# Minibinder edits against a Fusobacterium tetratricopeptide repeat protein

The target is a tetratricopeptide repeat family protein from Fusobacterium, or possibly one domain of it.

Target sequence: MLRDNNNFLEKKDFFEQGMLALHFDRPLEAIKYLLLLEEKNSAISFNIALCYLKAQKYETVLFYLEKALAEIRRNRSIEISKDNYPELLAFEEENETYTKPMLYLTPLQFPDLAREQILRLMVDILFILEKKEDMYKIINSLKNKNYKNVKDKIKRS

Starting binder sequence: VLERFKKFKEKVFSFSGKFTEEEEKILEKAFNIPGKVLEKAEGLPPEVREALFELQKHRLFTAAVDFLLKRNGKDAEEFAELLD

Predicted complex (target, then binder):
């Protein structure tokens, strides 16, 4: 019989367990797994930010989002654009997928997609913190201006 | 890569008695959109194709779990175990 815990957690399952816990709205369980990871990966920092978002610790959320943004690799990547993947981007524009856990490989293989996800959530946090000048700076740096959450914040300000 | 996604879709829809007609339409649409993206990616390096495949599975899984959690957390956990 396979055991699904303890020693197998040392086989780098911590990220997957953190993501599943976030999926089932268990942020206290998720952050325990995510903090065991010492690797620099934007998905780890972003998912930690999601844990603090559930606790409404918005300044801490912003800190981890900025950390996730700084961990994005800037070089050579496959661009996901409306010319190449219009259905993927159209789905993401209208949905709240940016508030869901980020996959381990997204910032490594699609850094522009990961960056846009981080920035979308930063817009929401800066709006909550009433830091509208910083919010518009983030909005101006987004490559895609058509995200539903961004348009909503522009209208409400 | 594409064959593994089709197998994953079959697992999702084998759980179909627990989704409403509207939910099934949304799940079907999500598969069609991501399937086209994965087909466009076949000319890409293997690790990129795997990342797109995992992104696709995550979206379908998330949508299905969200539908089930709104009604019955036991069904959501059964679904998650089915896909392990």
């Amino acid at each position: 019989m396979l055991r699904d815990n303890n020693n197998f957690l040392e086989k780098k399952d911590f990220f997957e367990q953190g993501m599943l816990a976030l999926h089932f709205d268990r942020p206290l369980e998720a952050i325990k797994y995510l903090l065991l990871l010492e690797e620099k990966n934007s998905a780890i920092s972003f998912n930690i930010a999601l844990c603090y978002l559930k606790a409404q610790k918005y300044e801490t959320v912003l800190f981890y989002l900025e950390k996730a943004l700084a961990e994005i690799r800037r070089n050579r990547s496959i661009e996901i654009s409306k010319d190449n993947y219009p259905e993927l981007l159209a789905f993401e524009e209208e949905n709240e997928t940016y508030t869901k856990p980020m996959l381990y490989l997204t910032p490594l293989q699609f850094p522009d997609l990961a960056r846009e996800q981080i920035l979308r959530l930063m817009v929401d946090i800066l709006f909550i913190l009433e830091k509208k000048e910083d919010m518009y700076k983030i909005i101006n740096s987004l490559k895609n201006k058509n995200y539903k959450n961004v348009k909503d914040k522009i209208k409400r300000s | 890569v594409l064959e593994r996604f089709k197998k994953f879709k079959e697992k999702v829809f084998s759980f179909s008695g627990k989704f409403t007609e509207e939910e099934e339409k949304i799940l079907e649409k999500a598969f069609n959109i991501p399937g086209k993206v994965l087909e466009k990616a076949e000319g890409l390096p293997p690790e990129v194709r795997e990342a797109l495949f995992e992104l696709q599975k995550h979206r379908l899984f998330t949508a299905a779990v969200d539908f089930l959690l709104k009604r019955n957390g036991k069904d959501a956990e059964e679904f998650a175990e089915l896909l392990d």

Every structure and outcome here comes from computation, with no affinity measured.

Mutant 1. Judged against the starting binder, the L52F/F61Y/L69M mutant has a much firmer predicted hold on the target. In binder helix 4, L52 rests against target F110, whereas the larger, aromatic F52 meets target I80. Y61 keeps the old contact with target H23 but gives up L20, and M69 takes over from leucine against target F24. Binder L44 also reaches target I80, so fuller coverage of this nonpolar loop residue may contribute, although no single edit can be credited. This mutant becomes the parent.

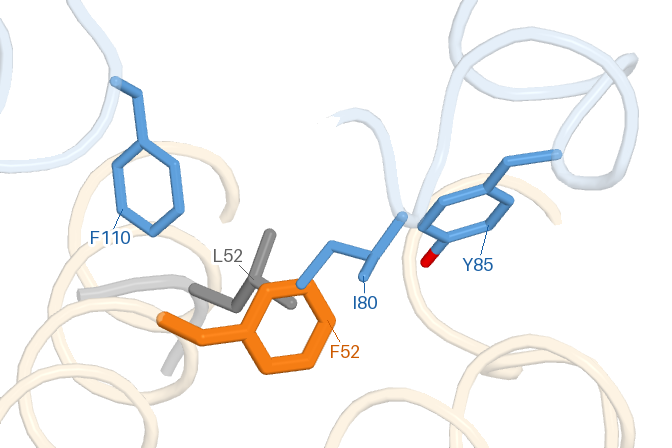
L52F with target I80, Y85 and F110, showing the old side chain in gray, the new one in orange and target residues in blue. Only one of the repeated predictions is pictured each time, with dashes for its possible hydrogen bonds; the discussion ignores those that don't recur across predictions.

Mutant 2. Should the binder carry A41V, its affinity is predicted to rise sharply. A41, in helix 3, makes no lasting contact with the target, and V41 only grazes target I80. So light a touch does not explain so large a gain, though the added methyl groups might fill space beside I80 or steady the binder's own packing. A41V is carried forward.

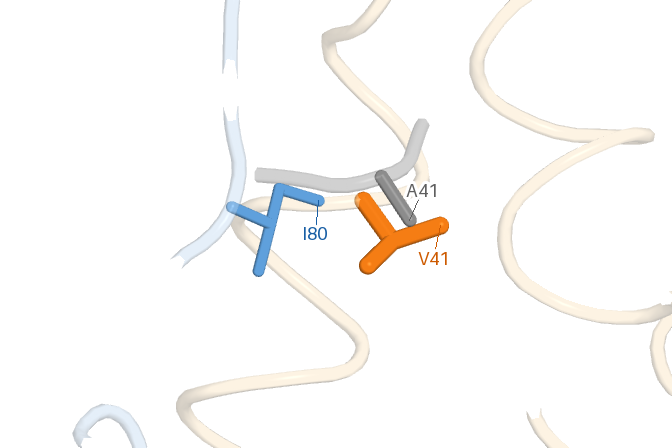
A41V with target I80.

Mutant 3. The H58L/Y61L/A76I mutant is set against the parent, and its predicted binding is far inferior. In the parent's helix 4, H58 hydrogen-bonds to the backbone of target P101 and leans on L103, while Y61 lies against target H23. A76, in helix 5, adjoins target F24. The mutant cannot be placed reliably, so its contacts are unknown. Leucine cannot make the histidine's hydrogen bond, and isoleucine may crowd F24, but the causes are not separable. The parent stays.

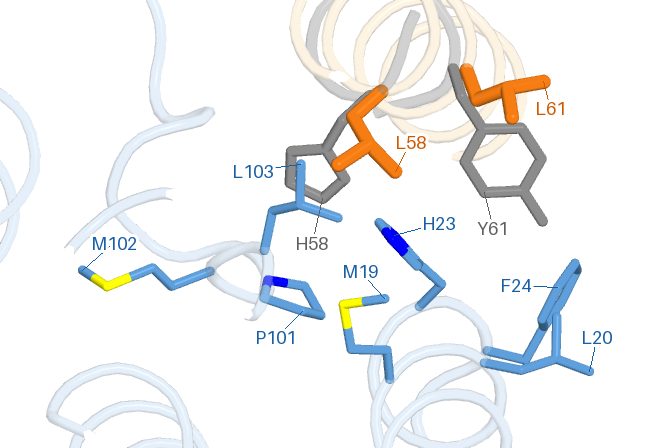
H58L and Y61L, laid onto the parent's pose, with target M19, L20, H23, F24, P101, M102 and L103.

Mutant 4. With K40T and M69V in the binder, the predicted verdict is much worse binding. In the parent, K40 of helix 3 brushes target N84, and M69 contacts target F24. No dependable arrangement emerges for the mutant. Both replacements are shorter and β-branched, which could cost reach and helix stability, and either might be responsible. Neither is kept.

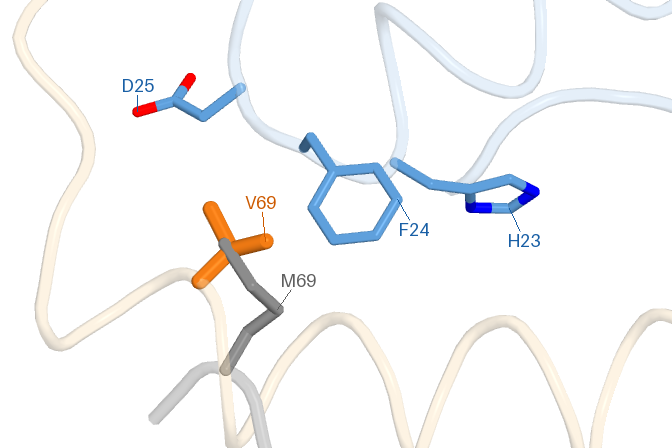
M69V with target H23, F24 and D25.

Mutant 5. When T62S is introduced into the parent, predicted binding is greatly weakened. T62, in helix 4, touches target H23, T97 and K100, but S62 retains only K100. Binder D66 also loses its packing with target K100, and binder M69 leaves target F24. Because serine keeps the hydroxyl, the missing methyl group is the likely cause: it appears to fill the space between the target's H23 helix and K100 loop. T62 is retained.

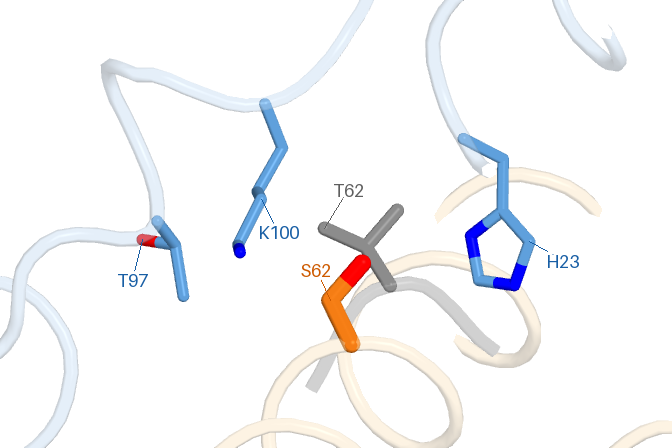
T62S with target H23, T97 and K100.

Mutant 6. Compared with the parent, the L82H mutant's modelled hold is neither appreciably firmer nor looser. Position 82 lies in helix 5, and neither leucine nor histidine engages the target consistently. Binder A30 picks up target L88 without evident benefit. The position probably tolerates a polar residue because it is outside the interface. The edit is not adopted.

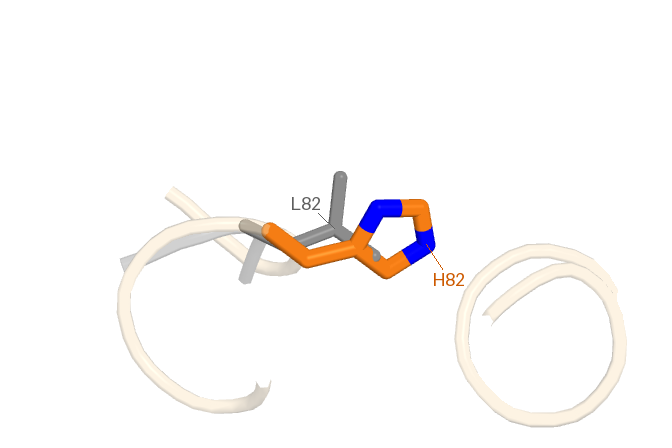
L82H, with no target residue near enough to be drawn.

Mutant 7. If the binder carries E47L and V48T, its affinity is expected to fall steeply. In the parent, these helix 4 residues make only glancing contacts, E47 with target Q109 and V48 with target I78, Q109 and F110. The mutant's position on the target is uncertain. The edits remove a charge at one site and add a hydroxyl at the next, but such faint contacts do not account for the size of the loss. The parent is unchanged.

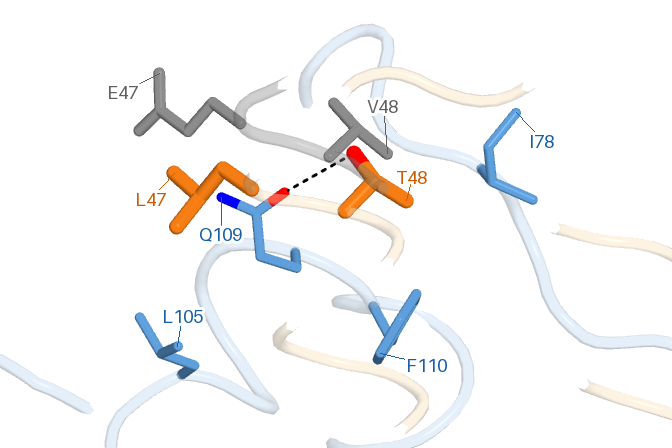
V48T and E47L with target I78, L105, Q109 and F110.

Mutant 8. Set against the parent, the I26V/A51E/E77R mutant proves far inferior in predicted binding. In the parent, I26 of helix 2 contacts target F91, and A51 of helix 4 nestles among target L105, Q109 and F110. E77, in helix 5, touches target F24 and forms a salt bridge with target R26. The mutant yields no trustworthy complex. Plausibly, valine shortens a nonpolar contact, glutamate forces charge into a tight, largely nonpolar site, and arginine repels R26. Their shares are unknown, and all are discarded.

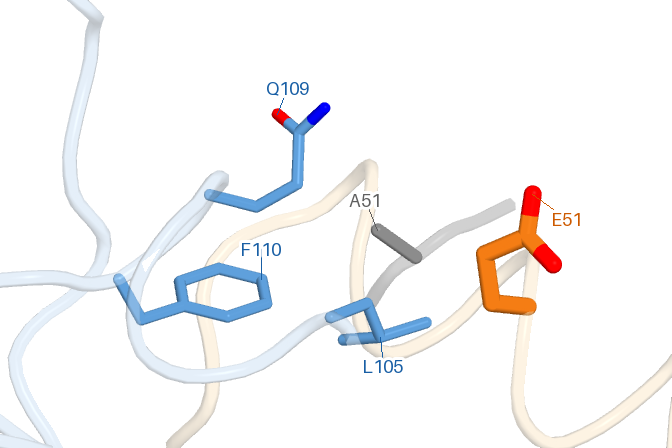
A51E, laid onto the parent's pose, with target L105, Q109 and F110.

Mutant 9. For V37L, the computed verdict is greatly worsened binding. Valine and leucine at this helix 3 position both contact target N84 and Y85. Elsewhere, binder F52 gains target F110 and binder L55 loses target L113. These contacts offer no clear explanation, although the longer leucine may fit poorly and nudge the neighboring helix. V37 remains.

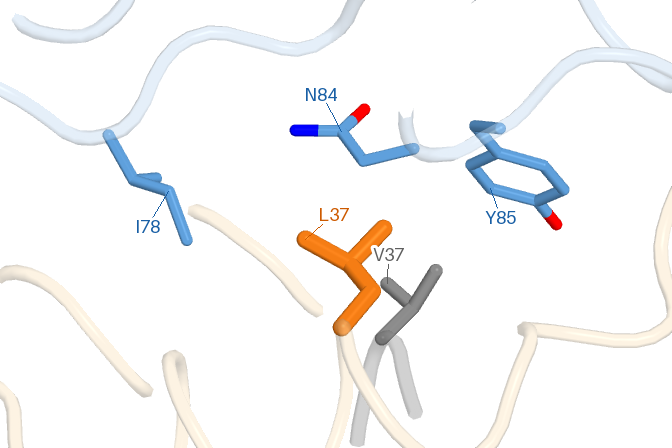
V37L with target I78, N84 and Y85.

Mutant 10. When V48T and A63M enter the parent together, predicted binding improves. V48 only skims the target, whereas the similarly sized T48 hydrogen-bonds to target Q109 and sits against F110. M63, also in helix 4, keeps alanine's contact with target F91 and offers the ring a longer nonpolar side chain. Binder A30 moves from target F91 to L88. Either edit could supply the gain. The result also points to E47L as the liability in mutant 7, unless A63M compensates for V48T here. This mutant becomes the parent.

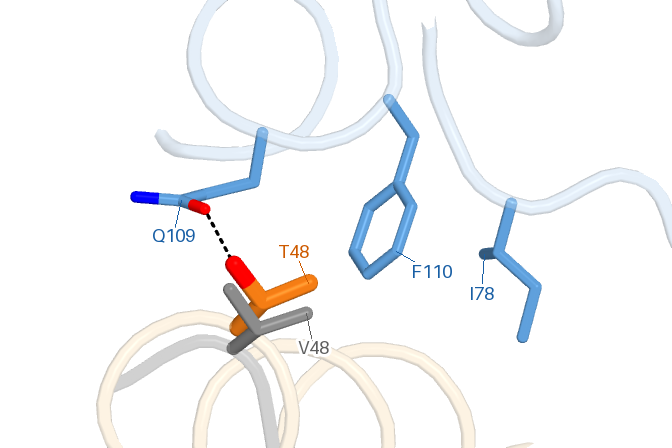
V48T with target I78, Q109 and F110.

Mutant 11. Judged against this new parent, the T62S mutant has a much looser predicted hold. Serine again keeps target K100 and loses H23. More distant contacts also disappear: binder V37 leaves target I80, and the hydrogen bonds from binder K40 to the target E79 backbone and from binder E47 to target Q109 are lost. The same result in two parents supports the inference that threonine's methyl group helps seat the binder. T62 stays.

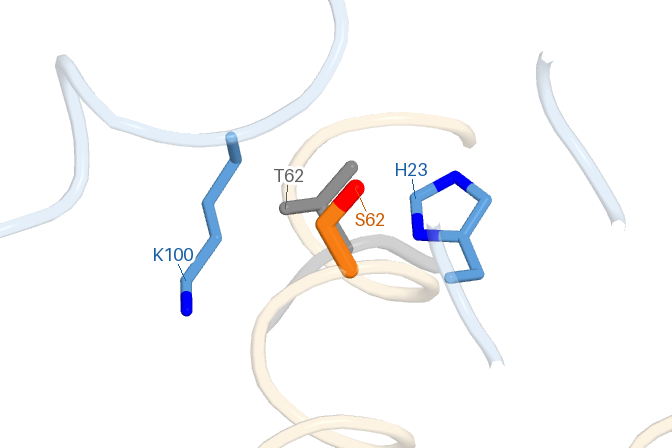
T62S with target H23 and K100.

Mutant 12. Should the binder carry I26E, E77L and L82H, its predicted affinity drops markedly. Where I26 presses against target F91, the charged E26 scarcely reaches it. L77 preserves the contact with target F24 but cannot form the salt bridge to target R26, and H82 remains clear of the target. Since L82H alone changes little in an earlier parent, the other two edits are the likelier causes. None is carried forward.

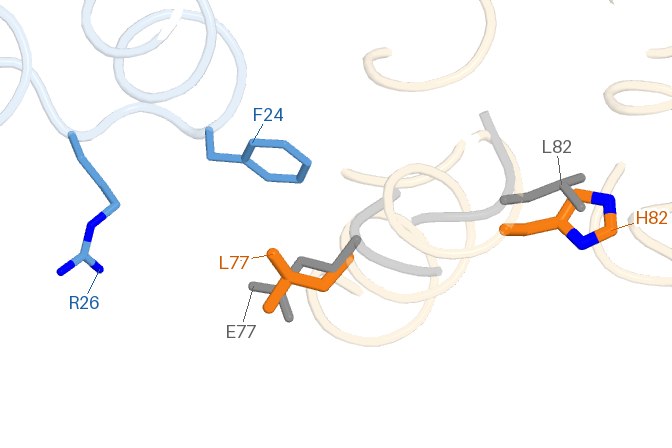
E77L and L82H with target F24 and R26.

Mutant 13. The M69E mutant is compared with the parent, and its modelled binding is far inferior. M69 lies against target F24, while E69 finds no regular partner on the target. Binder K70 gains a hydrogen bond to target N95, but binder I26 loses target F91, and binder A30 and F31 lose target L88. A carboxylate is probably a poor substitute for a nonpolar side chain beside the F24 ring, a reading consistent with the earlier leucine making the same contact as methionine. M69 is kept.

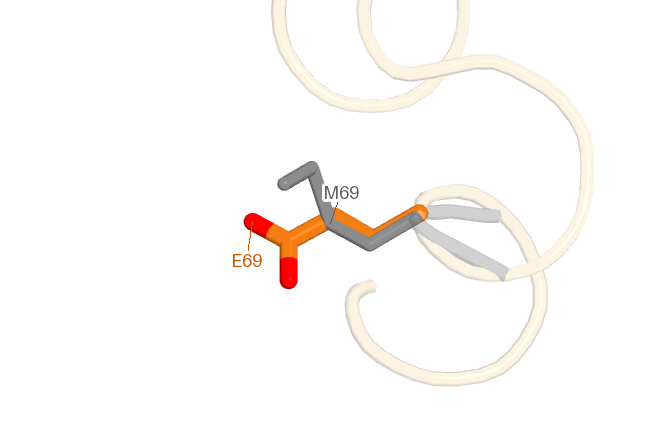
M69E, with the parent laid onto the mutant's pose and no target residue near enough to be drawn.

Mutant 14. The predicted verdict on P34F is worsened binding. P34, in the loop before helix 3, rests on target Y85. F34 instead meets target L88 and F91, and the binder settles in a different position. Binder K40 gains a salt bridge to target E87, but binder I26 loses target F91, and the backbone hydrogen bond between binder A30 and target Y85 disappears. The compact, rigid proline may shape the loop around Y85 in a way phenylalanine cannot. The edit is dropped.

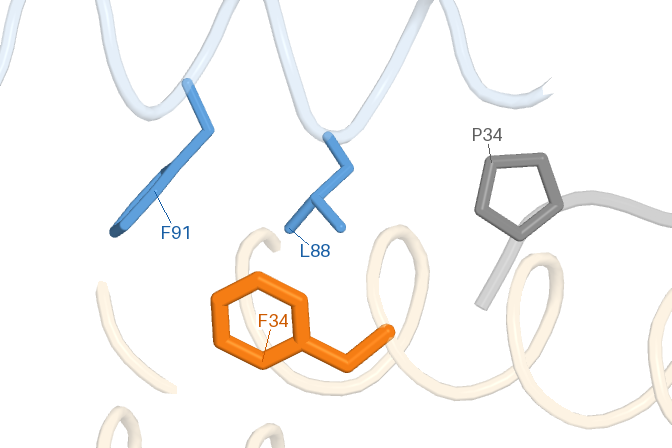
P34F, with the parent laid onto the mutant's pose, beside target L88 and F91.

Mutant 15. When E54A, Q56F and D66E are introduced into helix 4, predicted binding is severely weakened. E54 contacts target L105, whereas A54 just brushes target L103. Q56 hydrogen-bonds to target Y85, a bond that phenylalanine cannot make, and F56 lies against target L88 instead. E66 keeps the salt bridge to target K100 but loses aspartate's accompanying packing. The binder is displaced, and its A30 also loses the hydrogen bond to Y85. Weaker anchoring at this tyrosine may matter, but no edit is isolated. The parent stands.

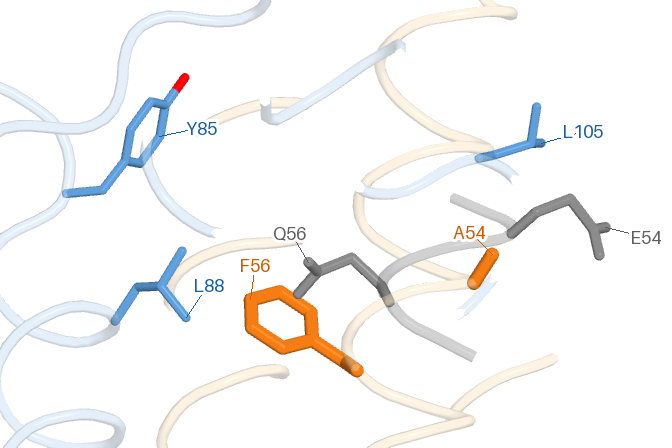
Q56F and E54A with target Y85, L88 and L105.

Mutant 16. Relative to the parent, the E77L/A80H mutant's computed hold is far looser. L77 gives up the salt bridge to target R26 and makes only slight contact with target F24. H80, also in helix 5, reaches target L20 as well as the F24 that alanine touches. Farther away, the binder loses contacts with target Y85, E87 and F91. Histidine may be too bulky here. Every mutant lacking E77 has much poorer predicted binding, which suggests that the salt bridge matters, though each carries other edits too. Neither edit is kept.

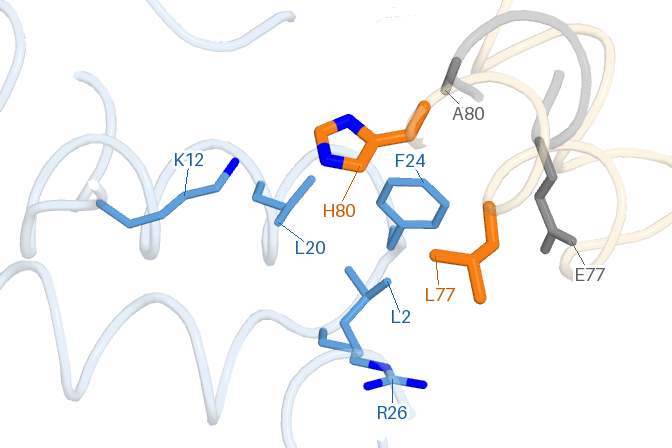
A80H and E77L with target L2, K12, L20, F24 and R26.

The best design overall is mutant 10, which carries A41V, V48T, L52F, F61Y, A63M and L69M. It has a confidently modelled interface and far better predicted binding than the starting binder.

Final binder sequence: VLERFKKFKEKVFSFSGKFTEEEEKILEKAFNIPGKVLEKVEGLPPETREAFFELQKHRLYTMAVDFLMKRNGKDAEEFAELLD

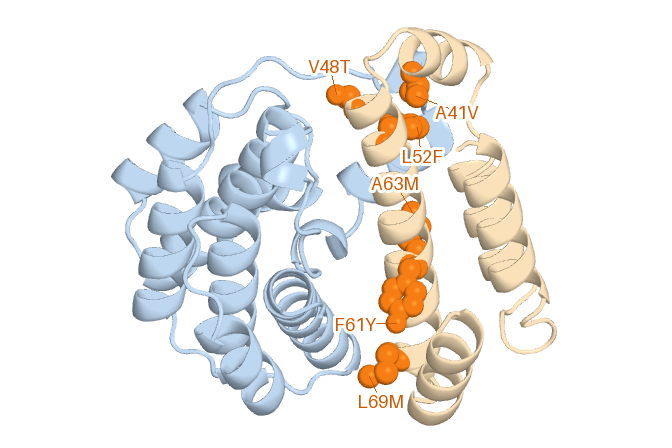
The final complex, with the target in pale blue, the binder in pale orange and side chains that differ from the start as orange spheres.

Against this target, the predictions favor closely fitted nonpolar contacts, supported by polar bonds and centered on binder helix 4. The clearest preferences, each from a single edit, are for valine over alanine at binder position 41 near target I80, valine over leucine at 37 against target N84 and Y85, threonine over serine at 62 between target H23 and K100, methionine over glutamate at 69 against target F24, and proline over phenylalanine at 34 beside target Y85.

Combined edits give more tentative support to aromatic F52 and Y61 against target I80 and H23, nonpolar I26 and M63 against target F91, and small alanines at 51 and 80. They also favor keeping hydrogen bonds from binder E47 and T48 to target Q109, binder Q56 to target Y85, and binder H58 to the target P101 backbone. Acidic binder residues at 66 and 77 complement target K100 and R26. The changes to avoid, by these predictions, are charge against the target's nonpolar patches, extra bulk where a compact residue already fits, and hydrophobic replacements that remove a hydrogen bond or salt bridge.